The target is a DNA-binding protein from Cytophagales.

Target sequence: MLHLLKKAQTGVRTREDVYTEFKTLVNMSPLELENWLETKTSRTPGQDTCESELVIDKKISRKLIKILLKKKIMLTKGEYECMDTIVNHINQLYNHKPTNDILVSNWRYALMNLGHDPLKVLEN

Starting nanobody, numbered sequentially rather than by an antibody scheme: QVQLQESGGGLVQPGGSLRLSCAASGTDFSGLPLGWYRQAPGKERELVASIASNGKTKYAESVEGRFTISRDNVKNTLYLQMNSLKPEDTAMYYCRDFLTGSWGQGTQVTVSS

Predicted structure:
Amino acid sequence: MLHLLKKAQTGVRTREDVYTEFKTLVNMSPLELENWLETKTSRTPGQDTCESELVIDKKISRKLIKILLKKKIMLTKGEYECMDTIVNHINQLYNHKPTNDILVSNWRYALMNLGHDPLKVLEN
Amino acid sequence: QVQLQESGGGLVQPGGSLRLSCAASGTDFSGLPLGWYRQAPGKERELVASIASNGKTKYAESVEGRFTISRDNVKNTLYLQMNSLKPEDTAMYYCRDFLTGSWGQGTQVTVSS
């Protein structure tokens, strides 16, 4: 199990390192994320099916909140897999970052559904 | 996409020092969350140091106190200052942009008497 888990998780990274990247990239608190998810604006990504990478399943956002509220020692194998998925999704969105105003973009809103607000990183 | 290029690796004796550099083409490193990974033969790639957008740093326990990650915004370069090197630090070292998930090609560090 542990050996297979490492193969399934890492590609090139360990679970501990996935956790570090996750904690670096997820910059919204559980409260901020809860408040954001109650807004109508949080639901605008994915209205156009041609933008499938912007579609964030609400189940992922809710699981993210649960992960943020847990002590690290209590995190399960499935939750590490979820964190790896979230990190990869953030990477995908950044590889297709829009060149226009990001402040009011579905790109930003999709990232916020993953717990990451680009304005907290980019400042400019 | 971001292209990353590491340099500064080499052969060094135990107790020695090296400074690794990572340059990016076409992007500004200011405020980016970045990290250094390493991979020794037969081992998995491991994170050795990271720097967050706000400048906060984190280190693997095995290198804390010996390695320093830093960013020079004027030269647009990420650094890893490695002091008190040990044979266990022998590995290929990679920089990584945490936002895009991009890797550099790596630079070899060998610590041997």

All structures and binding effects described here were predicted by computation, and none was measured.

## Mutant 1: L32R

L32, in the binder's CDR1, had no steady contact with the target. Changing it to arginine gave a predicted gain, and this mutant became the best design so far. R32 only grazed target V121, so the contacts did not explain the gain, although a charged side chain may suit a position with little to pack against.

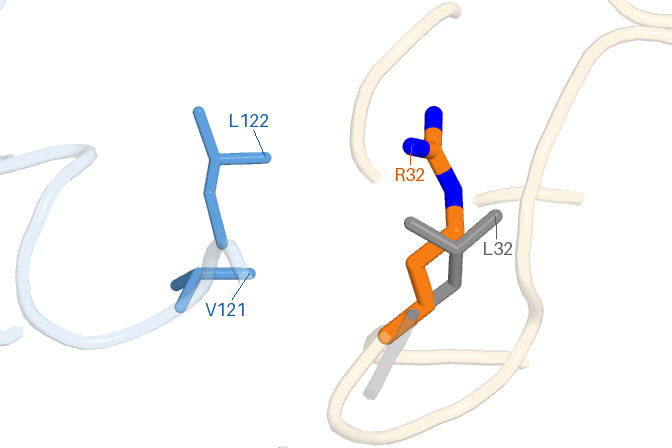
L32R near target V121 and L122, with the old side chain in gray, the new one in orange and target residues in blue. Dashes in these pictures mark polar contacts in a single prediction; a bond that most other predictions lack is treated as absent in the text.

## Mutant 2: F98L

In CDR3, F98 packed against target E21, T24 and L25 and formed a backbone hydrogen bond with target N91. The predicted effect of F98L was strongly negative, and the change was dropped. The mutant could not be placed confidently on the target, perhaps because leucine covered less surface than the aromatic ring.

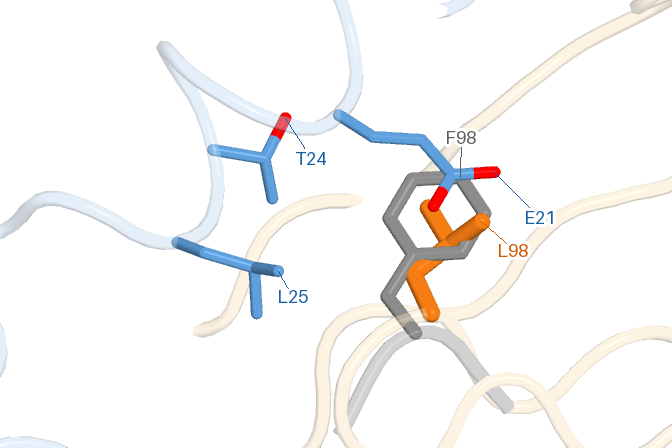
F98L overlaid on the earlier design's pose, beside target E21, T24 and L25.

## Mutant 3: K58N and F98L

Here F98L, which removed the ring lying against target E21, T24 and L25, was paired with K58N in CDR2. K58 had hydrogen-bonded to target T20 while sitting near the like charge of target K72. The pair was predicted to stabilize the complex, and both changes joined R32 in the best design so far.

N58 packed against target T20, while L98 rested on T24 and kept the backbone bond to N91. Binder S50 gained a hydrogen bond to target T24, and binder A52 packed against the same threonine. Binder P33 moved from target T24 to L25, and binder Y37 lost its packing against target R13 and D17.

Only K58N separated this mutant from mutant 2, so it accounted for the rescue, plausibly by relieving charge repulsion while keeping contact with target T20. Whether leucine improved on phenylalanine alongside N58 remained untested.

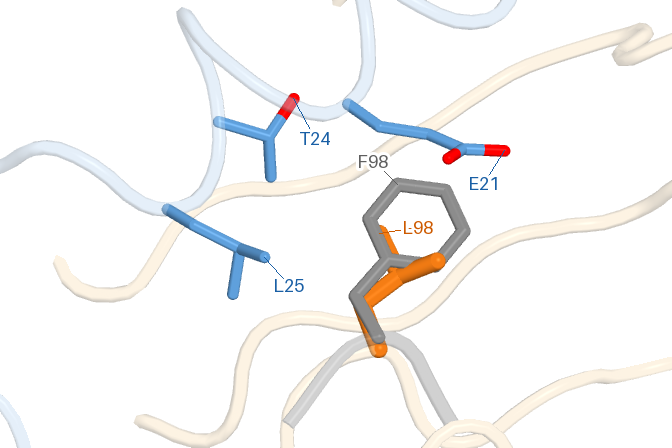
F98L with target E21, T24 and L25.

## Mutant 4: S30L and L98M

S30 in CDR1 brushed target V121, and binder L98 lay against target T24. Changing them to leucine and methionine had an essentially neutral predicted effect, and neither change was kept. L30 reached target N124, M98 added packing against target E21, and binder P33 gained contact with target V121. Extra contacts alone were thus no guarantee of a predicted gain.

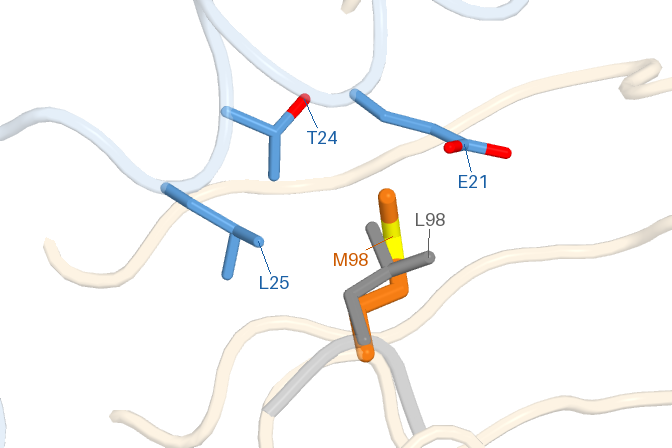
L98M with target E21, T24 and L25.

## Mutant 5: L99F

L99 in CDR3 packed against target Y94 and made a backbone hydrogen bond with target N91. L99F brought a large predicted loss, so leucine stayed. No reliable binding arrangement emerged, possibly because the larger, rigid ring did not fit beside target Y94.

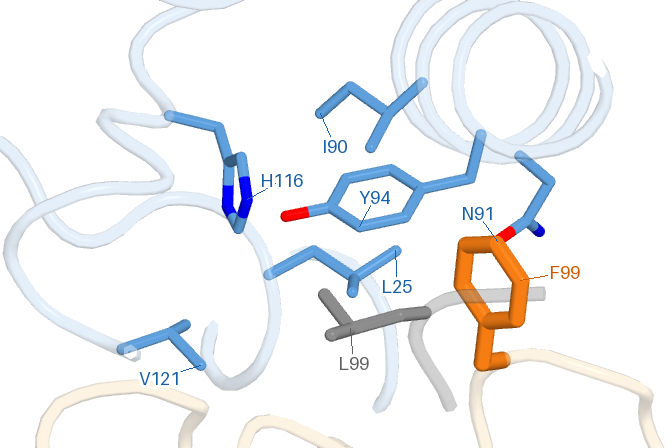
L99F among target L25, I90, N91, Y94, H116 and V121.

## Mutant 6: L99A

L99A shortened the same leucine, the partner of target Y94, to a methyl side chain. This was predicted to destabilize the complex greatly and was not kept. The binder's placement was again uncertain. With both a larger and a smaller hydrophobic residue disfavored, the site probably depended on leucine's size and shape.

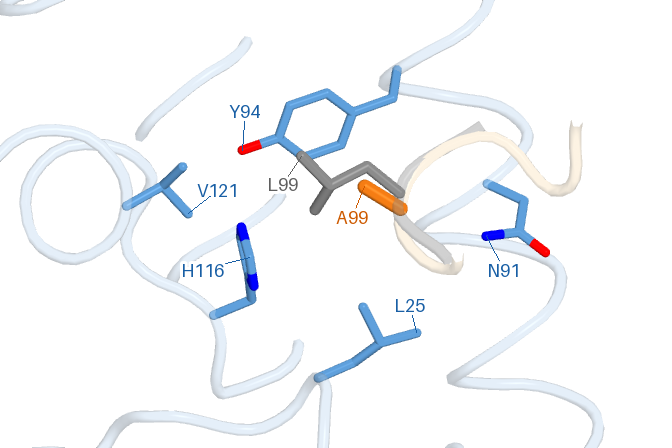
L99A superimposed on the earlier design's pose, with target L25, N91, Y94, H116 and V121.

## Mutant 7: S53N and T100K

S53 in CDR2 lightly touched target K120, V121 and N124. T100 in CDR3 packed against target Y94 and formed a backbone hydrogen bond with target N95. Together, S53N and T100K had a strongly negative predicted effect and were discarded. The modelled complex was too uncertain to supply contacts, and the loss could not be assigned to either change.

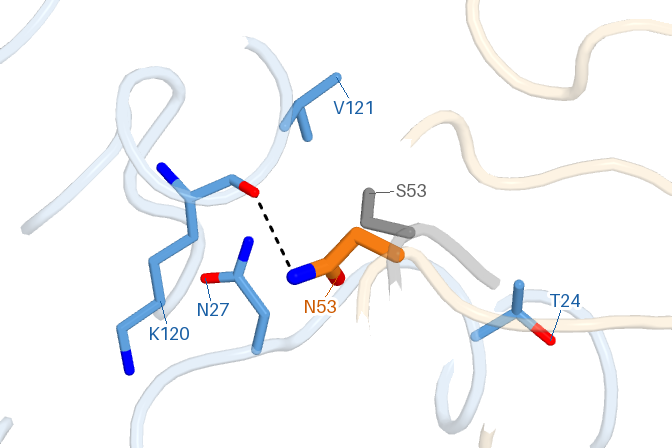
S53N near target T24, N27, K120 and V121.

## Mutant 8: S50W and A52S

Both of these CDR2 positions met target T24, S50 through a hydrogen bond and A52 through packing. A large predicted loss followed their change to tryptophan and serine, so the original residues stayed. The mutant had no well-defined position on the target. Tryptophan may have crowded a close approach to T24, though A52S could also have contributed.

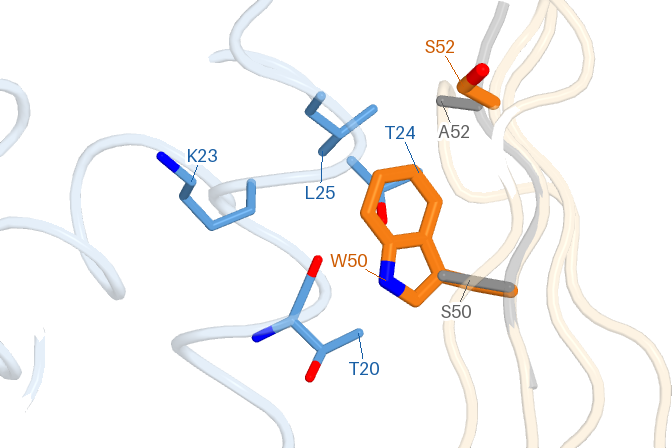
S50W and A52S overlaid on the earlier design's pose, with target T20, K23, T24 and L25.

## Mutant 9: S30E and T100K

S30E put a negative charge where the binder grazed target V121, and T100K put a positive one where it met target Y94 and N95. The combination was predicted to destabilize the complex severely and was dropped. No dependable structure resulted. Sharing T100K with mutant 7 cast suspicion on the long, charged lysine, but neither mutant isolated it.

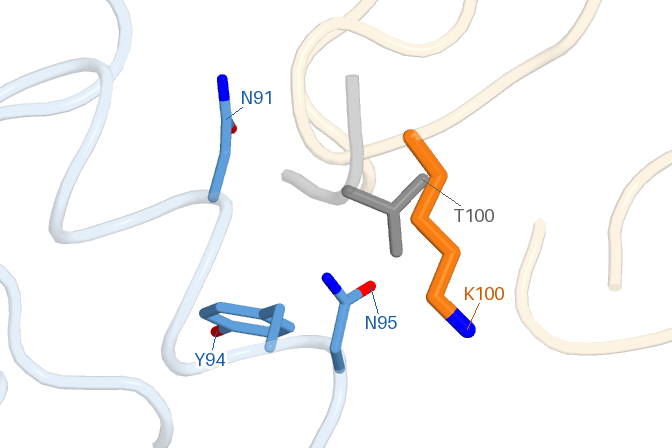
T100K beside target N91, Y94 and N95.

## Mutant 10: N58S and T100V

N58S shortened the binder side chain resting on target T20, while T100V exchanged a hydroxyl for a methyl group next to target Y94. The predicted effect was negative, and the best design so far stood. S58 only skimmed T20, whereas V100 preserved both the Y94 packing and the backbone bond to target N95. Reduced contact at position 58 was a plausible cause, although the missing threonine hydroxyl might also have mattered.

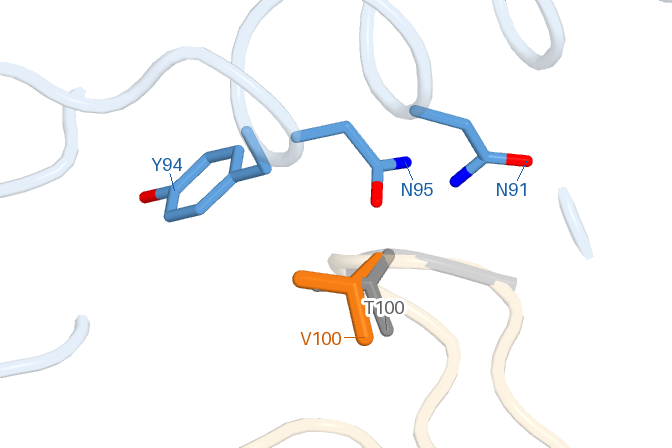
T100V beside target N91, Y94 and N95.

## Mutant 11: G31L

G31 in CDR1 made only glancing contact with target V121. Changing it to leucine produced a predicted loss, and glycine was retained. Binder L31 and L99 now packed against target V121, and binder S30 hydrogen-bonded to target E123. However, binder P33 lost its contact with target L25, and binder S50 and A52 lost theirs with target T24. The new contacts apparently came at the expense of more valuable ones.

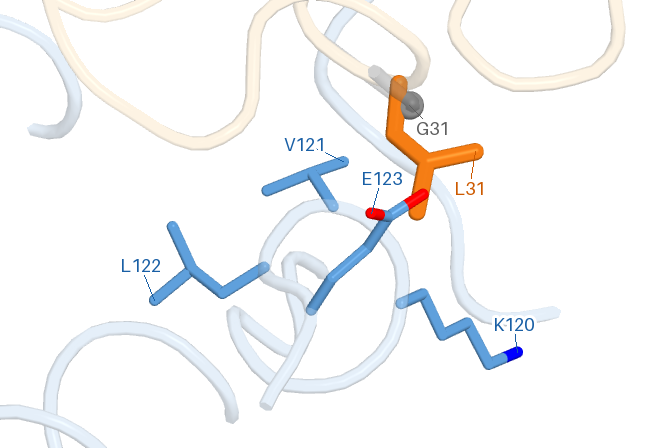
G31L near target K120, V121, L122 and E123.

## Mutant 12: R32N and T100S

Binder R32 brushed target V121, and binder T100 engaged target Y94 and N95. R32N with T100S was predicted to destabilize the complex, and neither was carried forward. N32 still brushed V121, while S100 kept the backbone bond to N95 but no longer packed against Y94. Binder L98 gained contact with target L25, and binder A52 parted from target T24. Losing threonine's methyl group offered a likely explanation, though R32N could not be excluded.

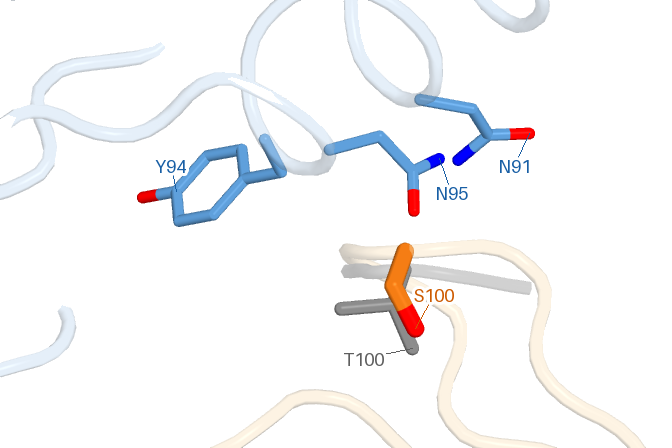
T100S with target N91, Y94 and N95.

## Mutant 13: N58A

N58A removed the amide from the binder residue that packed against target T20. The result was a large predicted loss, so asparagine stayed. A58 scarcely reached T20, and the binder shifted on the target. Like serine in mutant 10, alanine was uncharged but short, suggesting that this position needed enough reach to meet T20 as well as freedom from charge repulsion.

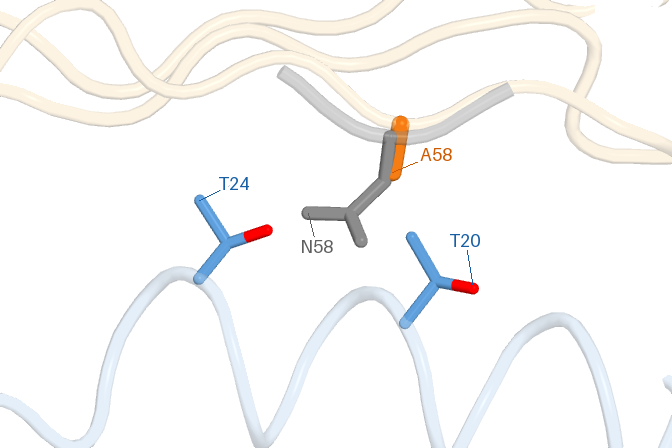
N58A beside target T20 and T24.

## Mutant 14: R96T

R96 in CDR3 formed a salt bridge with target E21. The predicted effect of changing it to threonine was strongly negative, and arginine was kept. No trustworthy binding geometry was found. A short, neutral side chain cannot replace an ion pair, so the salt bridge probably helped anchor the binder.

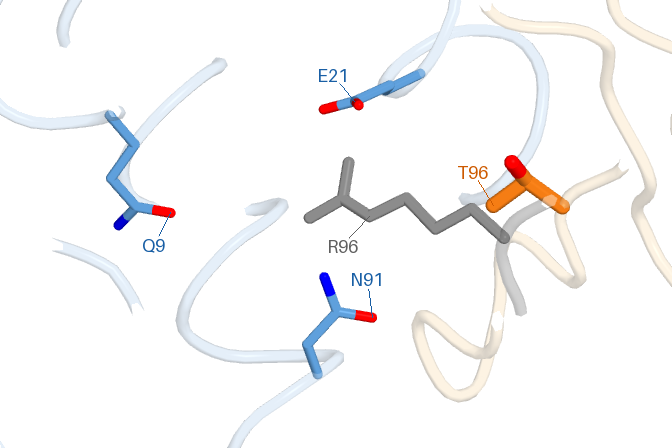
R96T with target Q9, E21 and N91.

## Mutant 15: L98H

Binder L98 lay against target T24, with a backbone hydrogen bond to target N91. L98H was predicted to destabilize the complex greatly and was set aside. The binder's orientation was left unresolved. Since methionine had been tolerated in mutant 4, albeit alongside S30L, this site seemed to prefer a flexible nonpolar side chain to a polar ring.

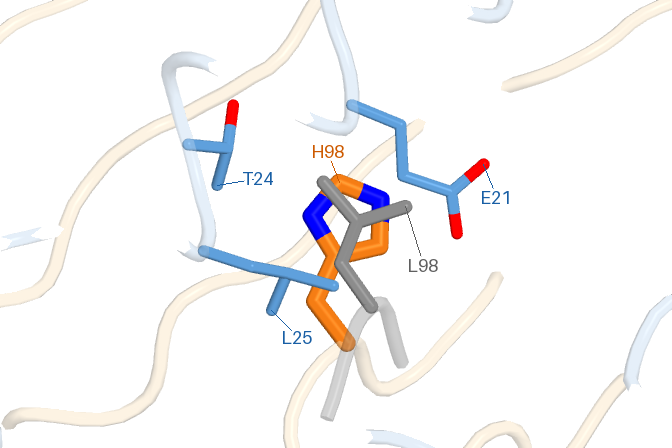
L98H beside target E21, T24 and L25.

## Mutant 16: G31L and T100S

G31L added a side chain where the binder grazed target V121, and T100S trimmed the one resting on target Y94. The pair gave a large predicted loss and was not kept. L31 packed against target V121 and E123. S100 retained the backbone bond to target N95 but lost the Y94 packing, and binder S50 lost its hydrogen bond to target T24. The loss exceeded that of G31L alone, suggesting that threonine's methyl group mattered, at least in this setting.

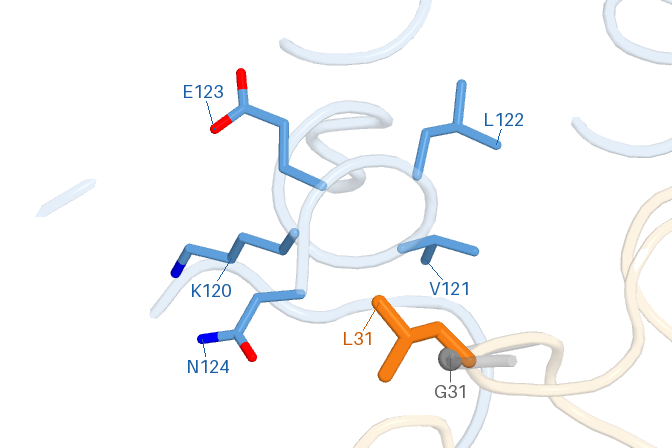
G31L with target K120, V121, L122, E123 and N124.

## Mutant 17: R96S and L99Y

Binder R96 paired with target E21, and binder L99 packed against target Y94. Changing them to serine and tyrosine had a strongly negative predicted effect, leaving the best design so far unchanged. The complex could not be modelled with confidence. Either change might have sufficed, given the earlier results for R96T and L99F.

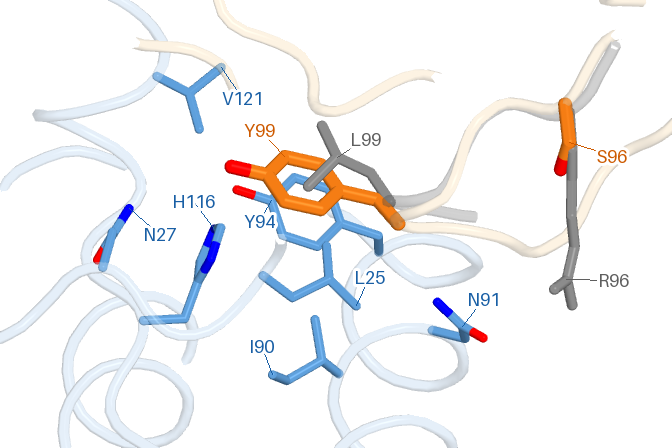
L99Y and R96S superimposed on the earlier design's pose, with target residues including L25, N91, Y94 and V121.

## What the target wants from a binder

The best design overall was mutant 3, carrying L32R, K58N and F98L. It showed a large predicted gain over the starting nanobody, and its interface was modelled with confidence.

Final sequence: QVQLQESGGGLVQPGGSLRLSCAASGTDFSGRPLGWYRQAPGKERELVASIASNGKTNYAESVEGRFTISRDNVKNTLYLQMNSLKPEDTAMYYCRDLLTGSWGQGTQVTVSS

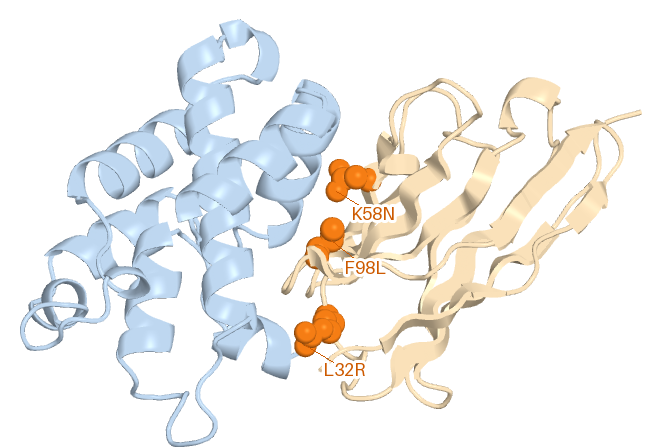
The whole final complex, with the target in pale blue, the binder in pale orange and the side chains changed by L32R, K58N and F98L as orange spheres.

The predictions favored a binder whose CDR3 bridged the target's helical stretches around E21 and Y94. On the binder, this meant arginine at 96 to pair with target E21, and a nonpolar residue such as leucine at 98 against target T24. Leucine at 99 and threonine at 100 packed against target Y94, while backbone hydrogen bonds tied the loop to target N91 and N95. Every mutant lacking T100 showed a predicted loss, though that position was never changed alone.

In CDR2, the predictions favored asparagine at 58, uncharged yet long enough to meet target T20, and the small S50 and A52 against target T24. Arginine was preferred to leucine at binder position 32, for reasons the contacts left unclear. Binder P33 packed against target L25, and the framework residues Y37 and L47 hydrogen-bonded to target E21 and D17, the latter through the backbone; alternatives at these positions were untested.

The predictions argued against losing the salt bridge at binder position 96, placing histidine at 98, enlarging or shrinking 99, and using lysine or a very short side chain at 58. They also disfavored bulk at 31, which gained contact around target V121 but gave up contact with target T24.